The target is a PucR family transcriptional regulator from Actinomycetes.

Target sequence: MHRLLARLSQADLRELAEETAALDTELAQTVEVYLDRGGHVQKTAAELGIHRQTLYYRLGKAERLTHRDLSDGDDRLAVHLGLKAARLRTHEPPSGPAATRP

Starting minibinder sequence: MSEEERRRRERDLEIAEYYFSFRMKRELAEEEDEELSPEEMAELLREFLRLIEERFENIKSEEDLDEAMEEAFEEVARRRRAR

Co-folded model of the target and the binder:
């Protein structure tokens, strides 16, 4: 896996990012913070300033929308990478194709 | 009951289902790595949603729904452990 990560293409990253596109900004932020904190519910809720119940609801909705199980290691990695890739894409200039330089 | 109220209640039940699916899975993994059959999970979900429906008269805000979900979840979890 780690050596294969060094070979991930932009097409692979785009596919992962597209899977997370079903998540609106709020859900995407919630899931990313959750995964960044290693799945710590209390730390995640505190960082986001939300109740635990809200966190659980958002995570369950995110699982439904991505068709991924956030308790599964491979699914967590895929969603986490997709969210990071999607954030990089949304900060690019709107000129799209001109930004595809190696 | 108004159409707006009915839509809100339908949305609240959807929210509650998402909450339950994630939280119950997490609780089982944290406690003893217990596994429930799909049938057992569906029964628990149905019991949970019924408890939410019983509280609809008191659910007028997101905070009300959050409280109802926590109370209903704790009740379902308590009943499961007692079985």
């Amino acid at each position: 896996m780690h050596r294969l990560l060094a070979r991930l293409s932009q097409a692979d990253l785009r596919e992962l990012a597209e899977e997370t596109a079903a998540l609106d900004t709020e859900l995407a932020q919630t899931v990313e913070v959750y995964l960044d904190r290693g799945g710590h519910v209390q730390k995640t809720a505190a960082e986001l300033g939300i109740h635990r119940q809200t966190l659980y609801y958002r995570l369950g909705k995110a699982e439904r929308l991505t068709h991924r199980d956030l308790s599964d290691g491979d699914d967590r990695l895929a969603v986490h990478l997709g969210l990071k890739a999607a954030r990089l894409r949304t900060h690019e200039p709107p000129s799209g194709p001109a930004a595809t330089r190696p | 009951m108004s159409e707006e109220e009915r839509r809100r209640r339908e949305r609240d039940l959807e929210i509650a289902e998402y909450y339950f699916s994630f939280r119950m899975k997490r609780e089982l993994a944290e406690e003893e790595d217990e596994e429930l059959s799909p049938e057992e999970m569906a029964e628990l979900l149905r019991e949970f949603l019924r408890l939410i429906e019983e509280r609809f008269e008191n659910i007028k805000s997101e905070e009300d729904l959050d409280e109802a979900m926590e109370e209903a979840f704790e009740e379902v979890a308590r009943r499961r452990r007692a079985r």

All structures and binding effects described here are computed, not measured.

The first mutant changes binder tyrosine 18 to isoleucine and lysine 25 to serine, both in helix 1. Tyr18 rests against target Tyr57, Gly60, Lys61 and Arg64, while Lys25 forms salt bridges with Glu63 and Asp69. The pair is predicted to be highly unfavorable to binding, so the starting design remains the incumbent. No reliable complex emerges. Serine cannot replace the salt bridges, although either substitution could be responsible.

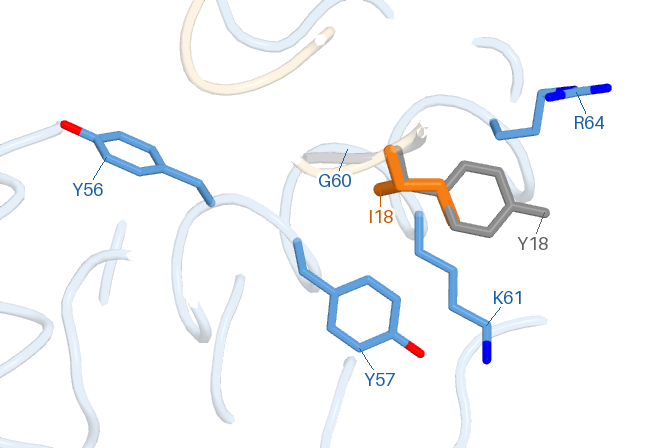
Tyrosine 18 to isoleucine, overlaid on the incumbent's pose near target Tyr57 and Arg64, with the old side chain gray, the new one orange and target residues blue. Dashes in these pictures mark polar contacts in a single prediction; the description keeps to bonds found in a majority of the models.

Binder arginine 23 to leucine is combined with glutamate 70 to tyrosine, in helix 3. Arg23 touches target Tyr56 near the like-charged Arg52; Glu70 pairs with Arg52 and hydrogen-bonds to Gln53. Predicted binding is far weaker than the incumbent's. The binder has no dependable placement, and losing the acidic partner of Arg52 may outweigh any relief of repulsion.

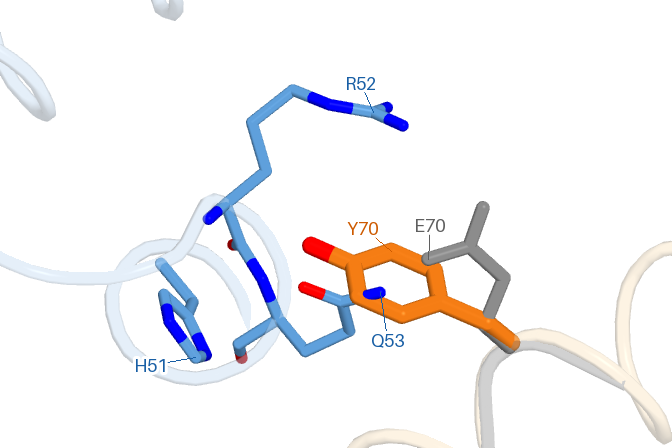
Glutamate 70 to tyrosine, overlaid on the incumbent's pose near target Arg52 and Gln53.

Another mutant takes binder lysine 25 to tyrosine and aspartate 66 to histidine. Lys25 bridges to target Glu63 and Asp69, and Asp66, in helix 3, meets Gln53 and hydrogen-bonds to Thr54. The mutant behaves computationally as a severely compromised binder. Its position is unresolved, possibly because a neutral ring poorly complements the acidic patch.

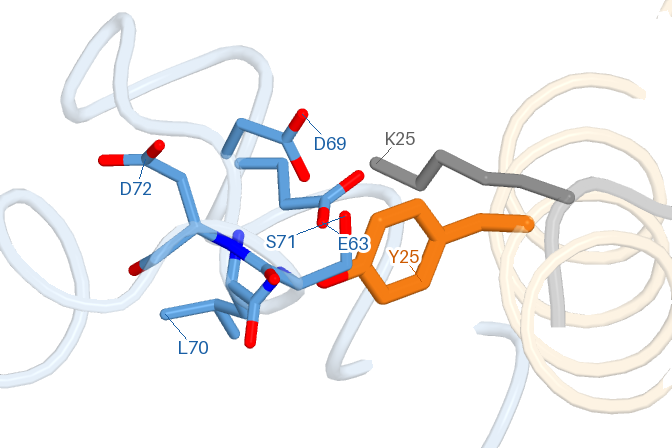
Lysine 25 to tyrosine, overlaid on the incumbent's pose near target Glu63 and Asp69.

Binder phenylalanine 22 changes to tyrosine, lysine 25 to proline and glutamate 70 to aspartate. Phe22 sits among target Tyr34, Tyr56, Leu59, Gly60, Glu63 and Leu70, while the other two supply salt bridges. The combination is classed as sharply reducing predicted affinity, and no credible complex results. The hydroxyl may suit the largely nonpolar pocket poorly, proline may distort the helix, and aspartate may fall short of target Arg52.

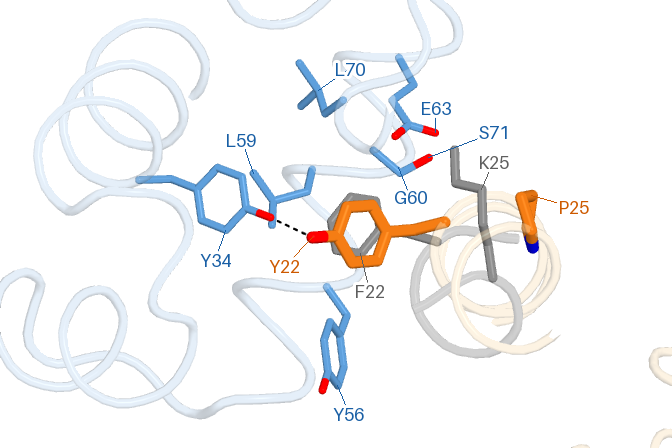
Phenylalanine 22 to tyrosine and lysine 25 to proline, with target Tyr34, Tyr56, Leu59 and Glu63.

Binder isoleucine 15 to valine accompanies tyrosine 19 to leucine. Both helix 1 residues contact target Tyr57, and Tyr19 also reaches Gln53 and Tyr56. The target is expected to associate much less readily with this mutant than with the incumbent. The arrangement is uncertain; altered packing around Tyr57 is a possible cause.

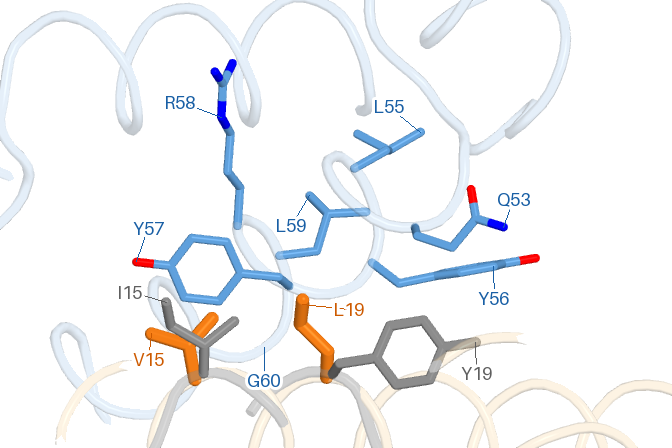
Tyrosine 19 to leucine and isoleucine 15 to valine, overlaid on the incumbent's pose near target Tyr56 and Tyr57.

Binder isoleucine 15 to tryptophan and aspartate 66 to lysine alter the contacts with target Tyr57 and with Gln53 and Thr54, respectively. Together they likely make a far looser binder, whose placement cannot be trusted. Tryptophan may crowd Tyr57, and lysine brings positive charge toward the region of target Arg52.

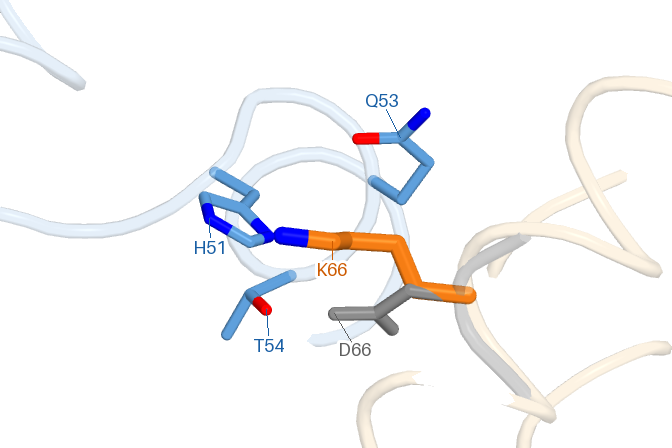
Aspartate 66 to lysine, overlaid on the incumbent's pose near target His51, Gln53 and Thr54.

Binder alanine 29 to arginine, in helix 1, is paired with alanine 77 to lysine, in helix 3. Neither alanine has a consistent target contact. The substitutions appear favorable to predicted binding, and this mutant becomes the incumbent. Arg29 reaches target Ser71, in an acidic loop, while Lys77 makes no lasting contact. A long cationic side chain plausibly suits that loop, but its effect is not isolated.

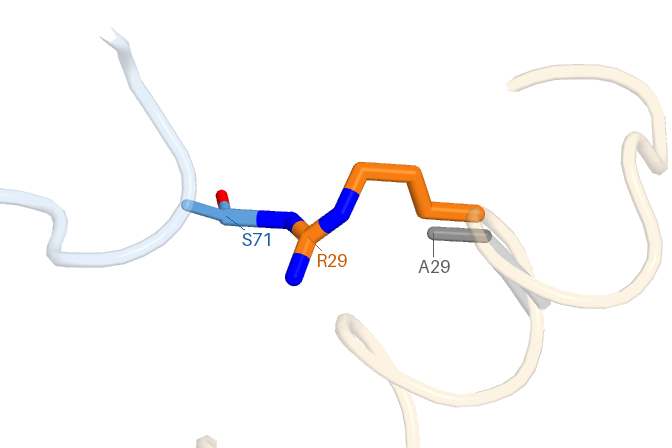
Alanine 29 to arginine, with target Ser71.

Binder glutamate 17 and tyrosine 18 both change to alanine, and glutamate 62 to arginine. In the incumbent, Glu17 pairs with target Arg64, Tyr18 spans Tyr57 to Arg64, and Glu62 in helix 3 has no regular partner. Computed binding falls far below the incumbent's. Ala18 retains only target Tyr57 and Gly60, Ala17 grazes Arg64, and Arg62 brushes Tyr57. Weaker engagement of the basic Lys61 and Arg64 probably contributes.

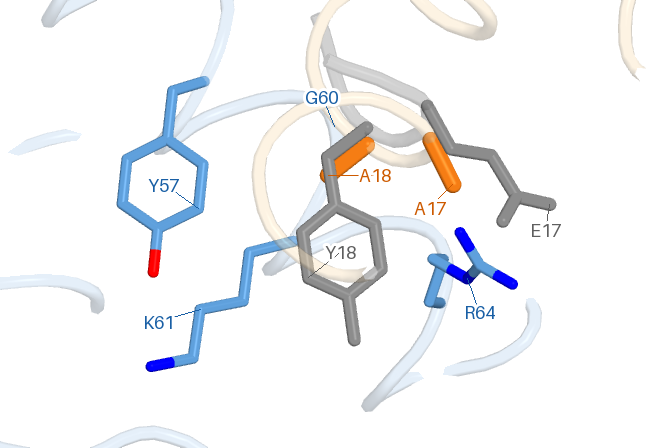
Tyrosine 18 and glutamate 17 to alanine, with target Tyr57, Gly60, Lys61 and Arg64.

Binder tyrosine 19 becomes histidine, arginine 23 alanine and arginine 29 lysine. Tyr19 touches target Gln53 and Tyr56, Arg23 touches Tyr56, and Arg29 touches Ser71. The mutant is modelled as a badly impaired binder. With no settled complex the cause is unclear, though two of the substitutions disturb the surface facing Tyr56.

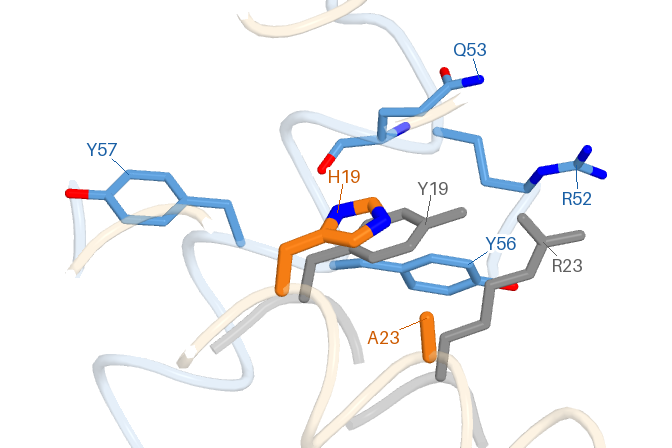
Tyrosine 19 to histidine and arginine 23 to alanine, with target Arg52, Gln53 and Tyr56.

Binder glutamate 17 to leucine and tyrosine 19 to valine replace the salt-bridge partner of target Arg64 and a ring against Gln53 and Tyr56. The predicted effect is strongly affinity-reducing, and the binding geometry is undetermined. Leucine cannot pair with Arg64, and valine's branched side chain may fit the helix poorly.

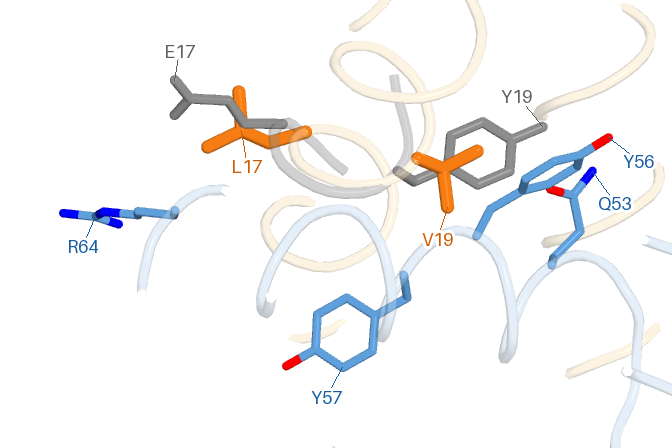
Tyrosine 19 to valine and glutamate 17 to leucine, with target Gln53, Tyr56 and Arg64.

Binder tyrosine 19 changes to glycine, lysine 25 to arginine and aspartate 66 to phenylalanine. Tyr19 meets target Gln53 and Tyr56, Lys25 pairs with Glu63 and Asp69, and Asp66 lies against Gln53. The target is predicted to associate more readily with this mutant, which becomes the incumbent. Gly19 only skims target Tyr56 and Tyr57, Arg25 keeps the bridge to Glu63, and Phe66 covers His51 and Gln53. Binder Glu17 loses its bridge to Arg64. The new ring may add useful packing while glycine allows a close approach, but the three effects cannot be separated.

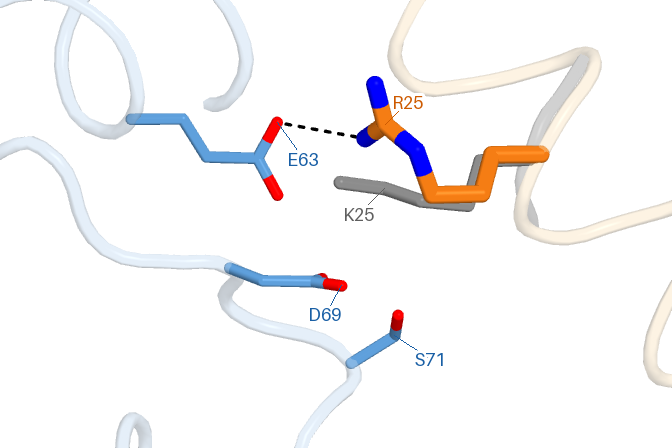
Lysine 25 to arginine, with target Glu63, Asp69 and Ser71.

Binder phenylalanine 22 to methionine joins arginine 23 to valine and glutamate 70 to tyrosine. The original residues contact, in order, the target pocket around Leu59, Tyr56, and both Arg52 and Gln53. These substitutions likely loosen binding greatly, and no convincing complex forms. Losing the pocket's ring and the Arg52 salt bridge together could explain this.

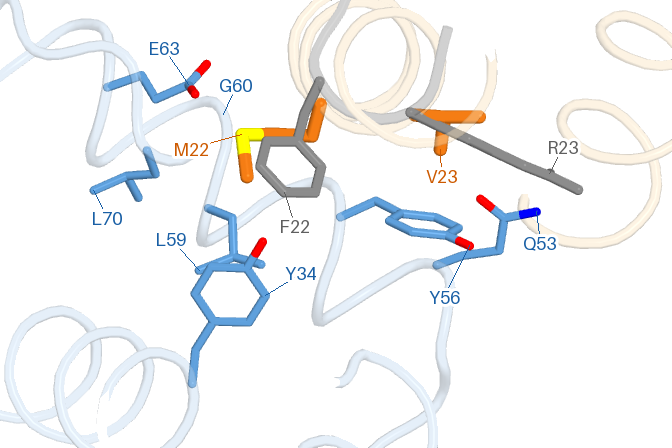
Phenylalanine 22 to methionine and arginine 23 to valine, overlaid on the incumbent's pose near target Tyr34, Tyr56 and Leu59.

Binder phenylalanine 22 to methionine recurs with arginine 25 to glutamate, replacing the pocket residue and the partner of target Glu63. The pair seems very unfavorable to computed binding. The placement is unreliable; glutamate would be expected to repel Glu63, and flexible methionine may fill the pocket less well.

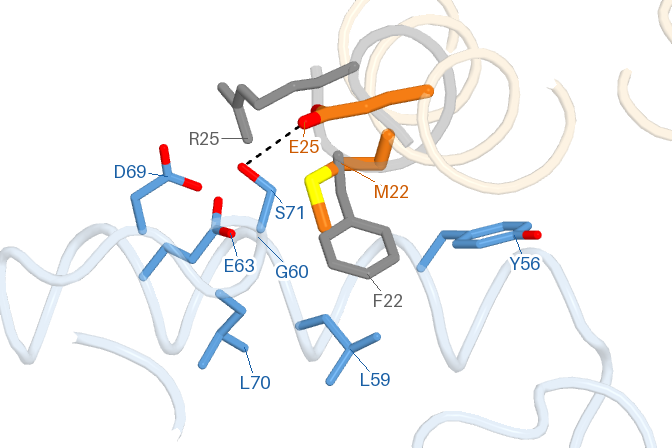
Phenylalanine 22 to methionine and arginine 25 to glutamate, with target Leu59, Glu63 and Asp69.

Binder glutamate 17 changes to lysine, phenylalanine 22 to alanine and glutamate 27 to valine. Phe22 occupies the pocket, whereas Glu17 and Glu27 only graze target Arg64 and Tyr56, respectively. Predicted binding is much weaker than the incumbent's, with no well-defined complex. Alanine presumably leaves the pocket empty, and lysine may repel Arg64.

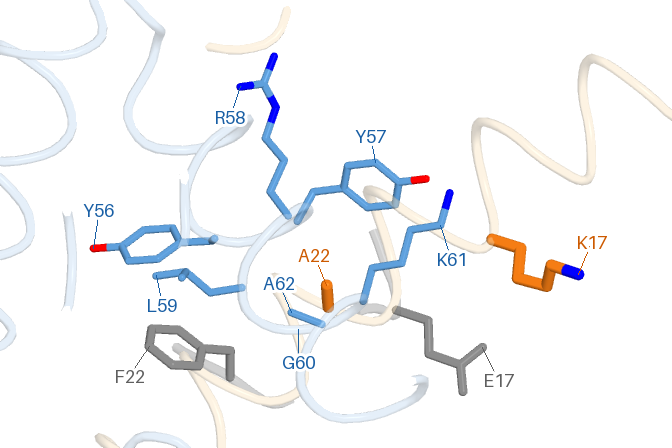
Phenylalanine 22 to alanine and glutamate 17 to lysine, overlaid on the incumbent's pose near target Tyr56, Leu59 and Lys61.

Binder glycine 19 to aspartate is combined with glutamate 70 to histidine. Gly19 lightly contacts target Tyr56 and Tyr57, and Glu70 holds Arg52 and Gln53. The mutant behaves in the predictions as a heavily compromised binder. Asp19 rests on target Tyr56, but His70 has no stable partner. Binder Arg26 leaves target Val41 and binder Arg23 moves away from Arg52, while Glu17 regains its bridge to Arg64. Loss of the polar anchor at position 70 is a plausible cause.

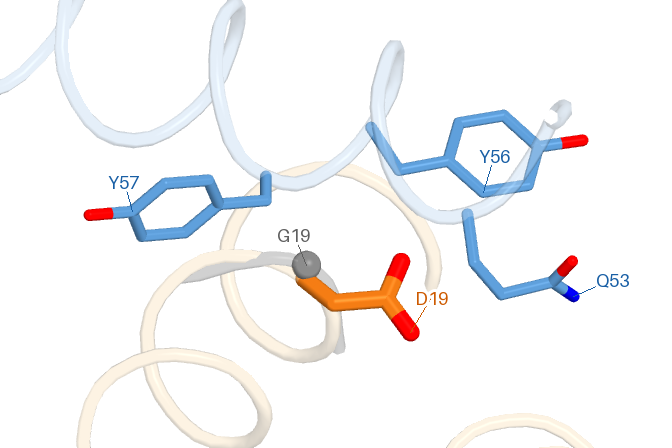
Glycine 19 to aspartate, with target Gln53, Tyr56 and Tyr57.

Binder tyrosine 18 changes to aspartate and arginine 26 to lysine. Tyr18 lies along target Tyr57, Gly60, Lys61 and Arg64. Arg26, also in helix 1, hydrogen-bonds to target Tyr34 and the Gly39 backbone and touches Val41, close to the like-charged Arg76. The pair is classed as enhancing predicted affinity and is carried into the incumbent. Asp18 keeps the tyrosine's neighbors and adds a salt bridge to Arg64, which isoleucine and alanine could not offer. Lys26 preserves the hydrogen bonds and Val41 contact without the close approach to Arg76. Better charge matching at either site may account for the gain.

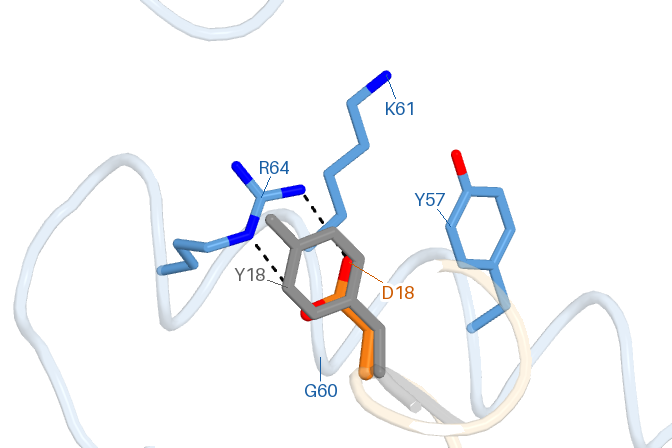
Tyrosine 18 to aspartate, with target Tyr57, Gly60, Lys61 and Arg64.

Binder aspartate 12 to tyrosine and methionine 24 to phenylalanine, in helix 1, accompany asparagine 58 to glycine, in helix 2. None of the three consistently touches the target. The mutant is expected to associate about as readily as the incumbent, which is retained. The new residues also stay clear of the target, probably explaining the tolerance. A new bridge from binder Glu14 to target Arg64 brings no evident benefit.

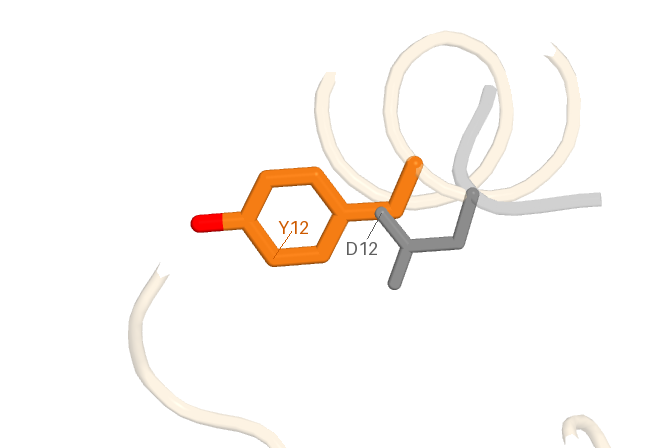
Aspartate 12 to tyrosine, with no target residue close enough to be drawn.

Binder phenylalanine 22 to leucine is paired with methionine 69 to glutamine. Phe22 contacts target Tyr34, Tyr56, Leu59 and Glu63, and Met69 in helix 3 touches Gln53. The result is likely a much looser binder. Gln69 still meets target Gln53, whereas Leu22 contacts Leu59, Glu63 and Leu70 but neither tyrosine. Binder Asp18 also loses target Gly60, and binder Lys26 its hydrogen bond to Tyr34. This suggests that the ring at position 22 seats helix 1 against the target tyrosines.

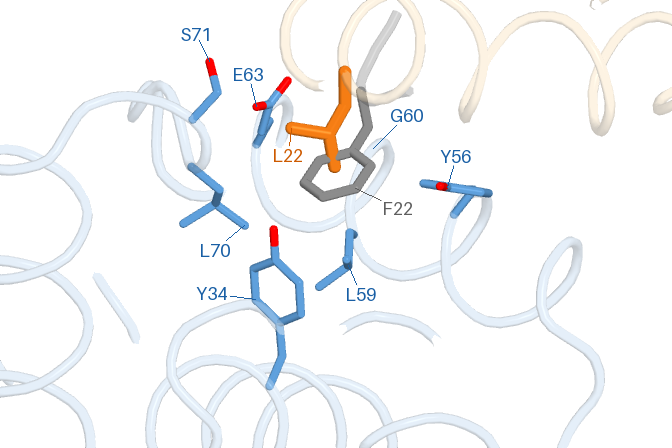
Phenylalanine 22 to leucine, with target Tyr34, Tyr56, Leu59 and Leu70.

Binder arginine 25 changes to threonine and arginine 29 to methionine. Arg25 now only brushes target Asp69 and Ser71, while Arg29 pairs with Asp69, lies against Ser71 and hydrogen-bonds to its backbone. The substitutions appear highly unfavorable to predicted binding, and the incumbent stands. No trustworthy complex emerges, probably because both positive charges facing the acidic loop are gone.

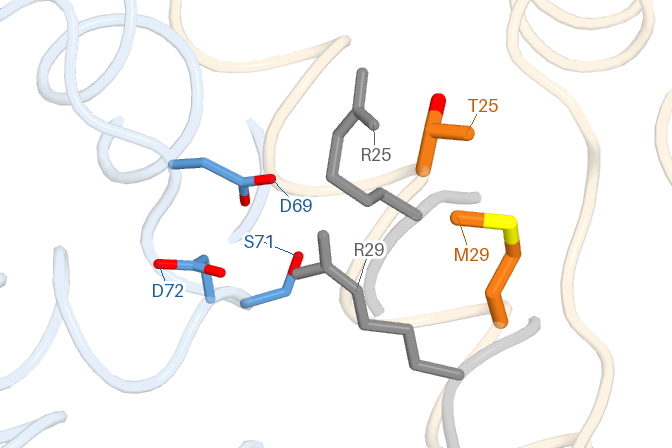
Arginine 29 to methionine and arginine 25 to threonine, overlaid on the incumbent's pose near target Asp69, Ser71 and Asp72.

The best design overall carries Asp18, Gly19, Arg25, Lys26, Arg29, Phe66 and Lys77. It is predicted to bind far better than the starting design, through a confidently modelled interface.

Final sequence: MSEEERRRRERDLEIAEDGFSFRMRKELREEEDEELSPEEMAELLREFLRLIEERFENIKSEEDLFEAMEEAFEEVKRRRRAR

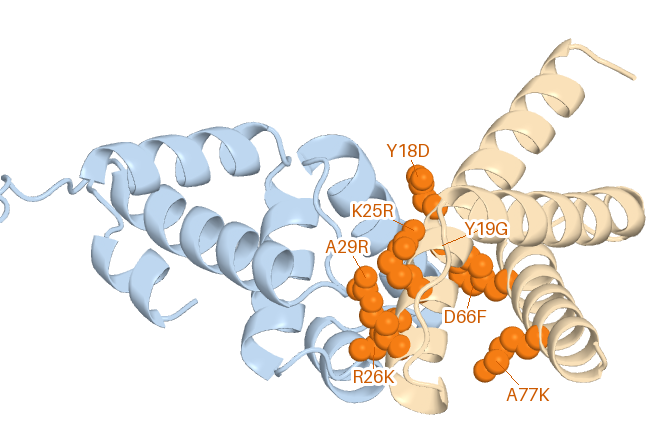
The final complex, with the target pale blue, the binder pale orange and side chains that differ from the start as orange spheres.

The predictions favor an interface carried by binder helices 1 and 3, although every substitution was assessed in combination. In helix 1, they favor phenylalanine at 22 among target Tyr34, Tyr56 and Leu59, isoleucine at 15 against Tyr57, aspartate at 18 for Arg64, and lysine at 26 for Tyr34 and the Gly39 backbone. Positive side chains at 25 and 29 suit target Glu63 and the Asp69 loop, and position 19 can be as small as glycine. In helix 3, they favor glutamate at 70 for target Arg52 and Gln53, with phenylalanine at 66 over His51 and Gln53. They argue against replacing binder Phe22 or Glu70, even conservatively, against removing the positive charge at 25, and against leaving target Arg64 and its neighbors facing only small nonpolar side chains.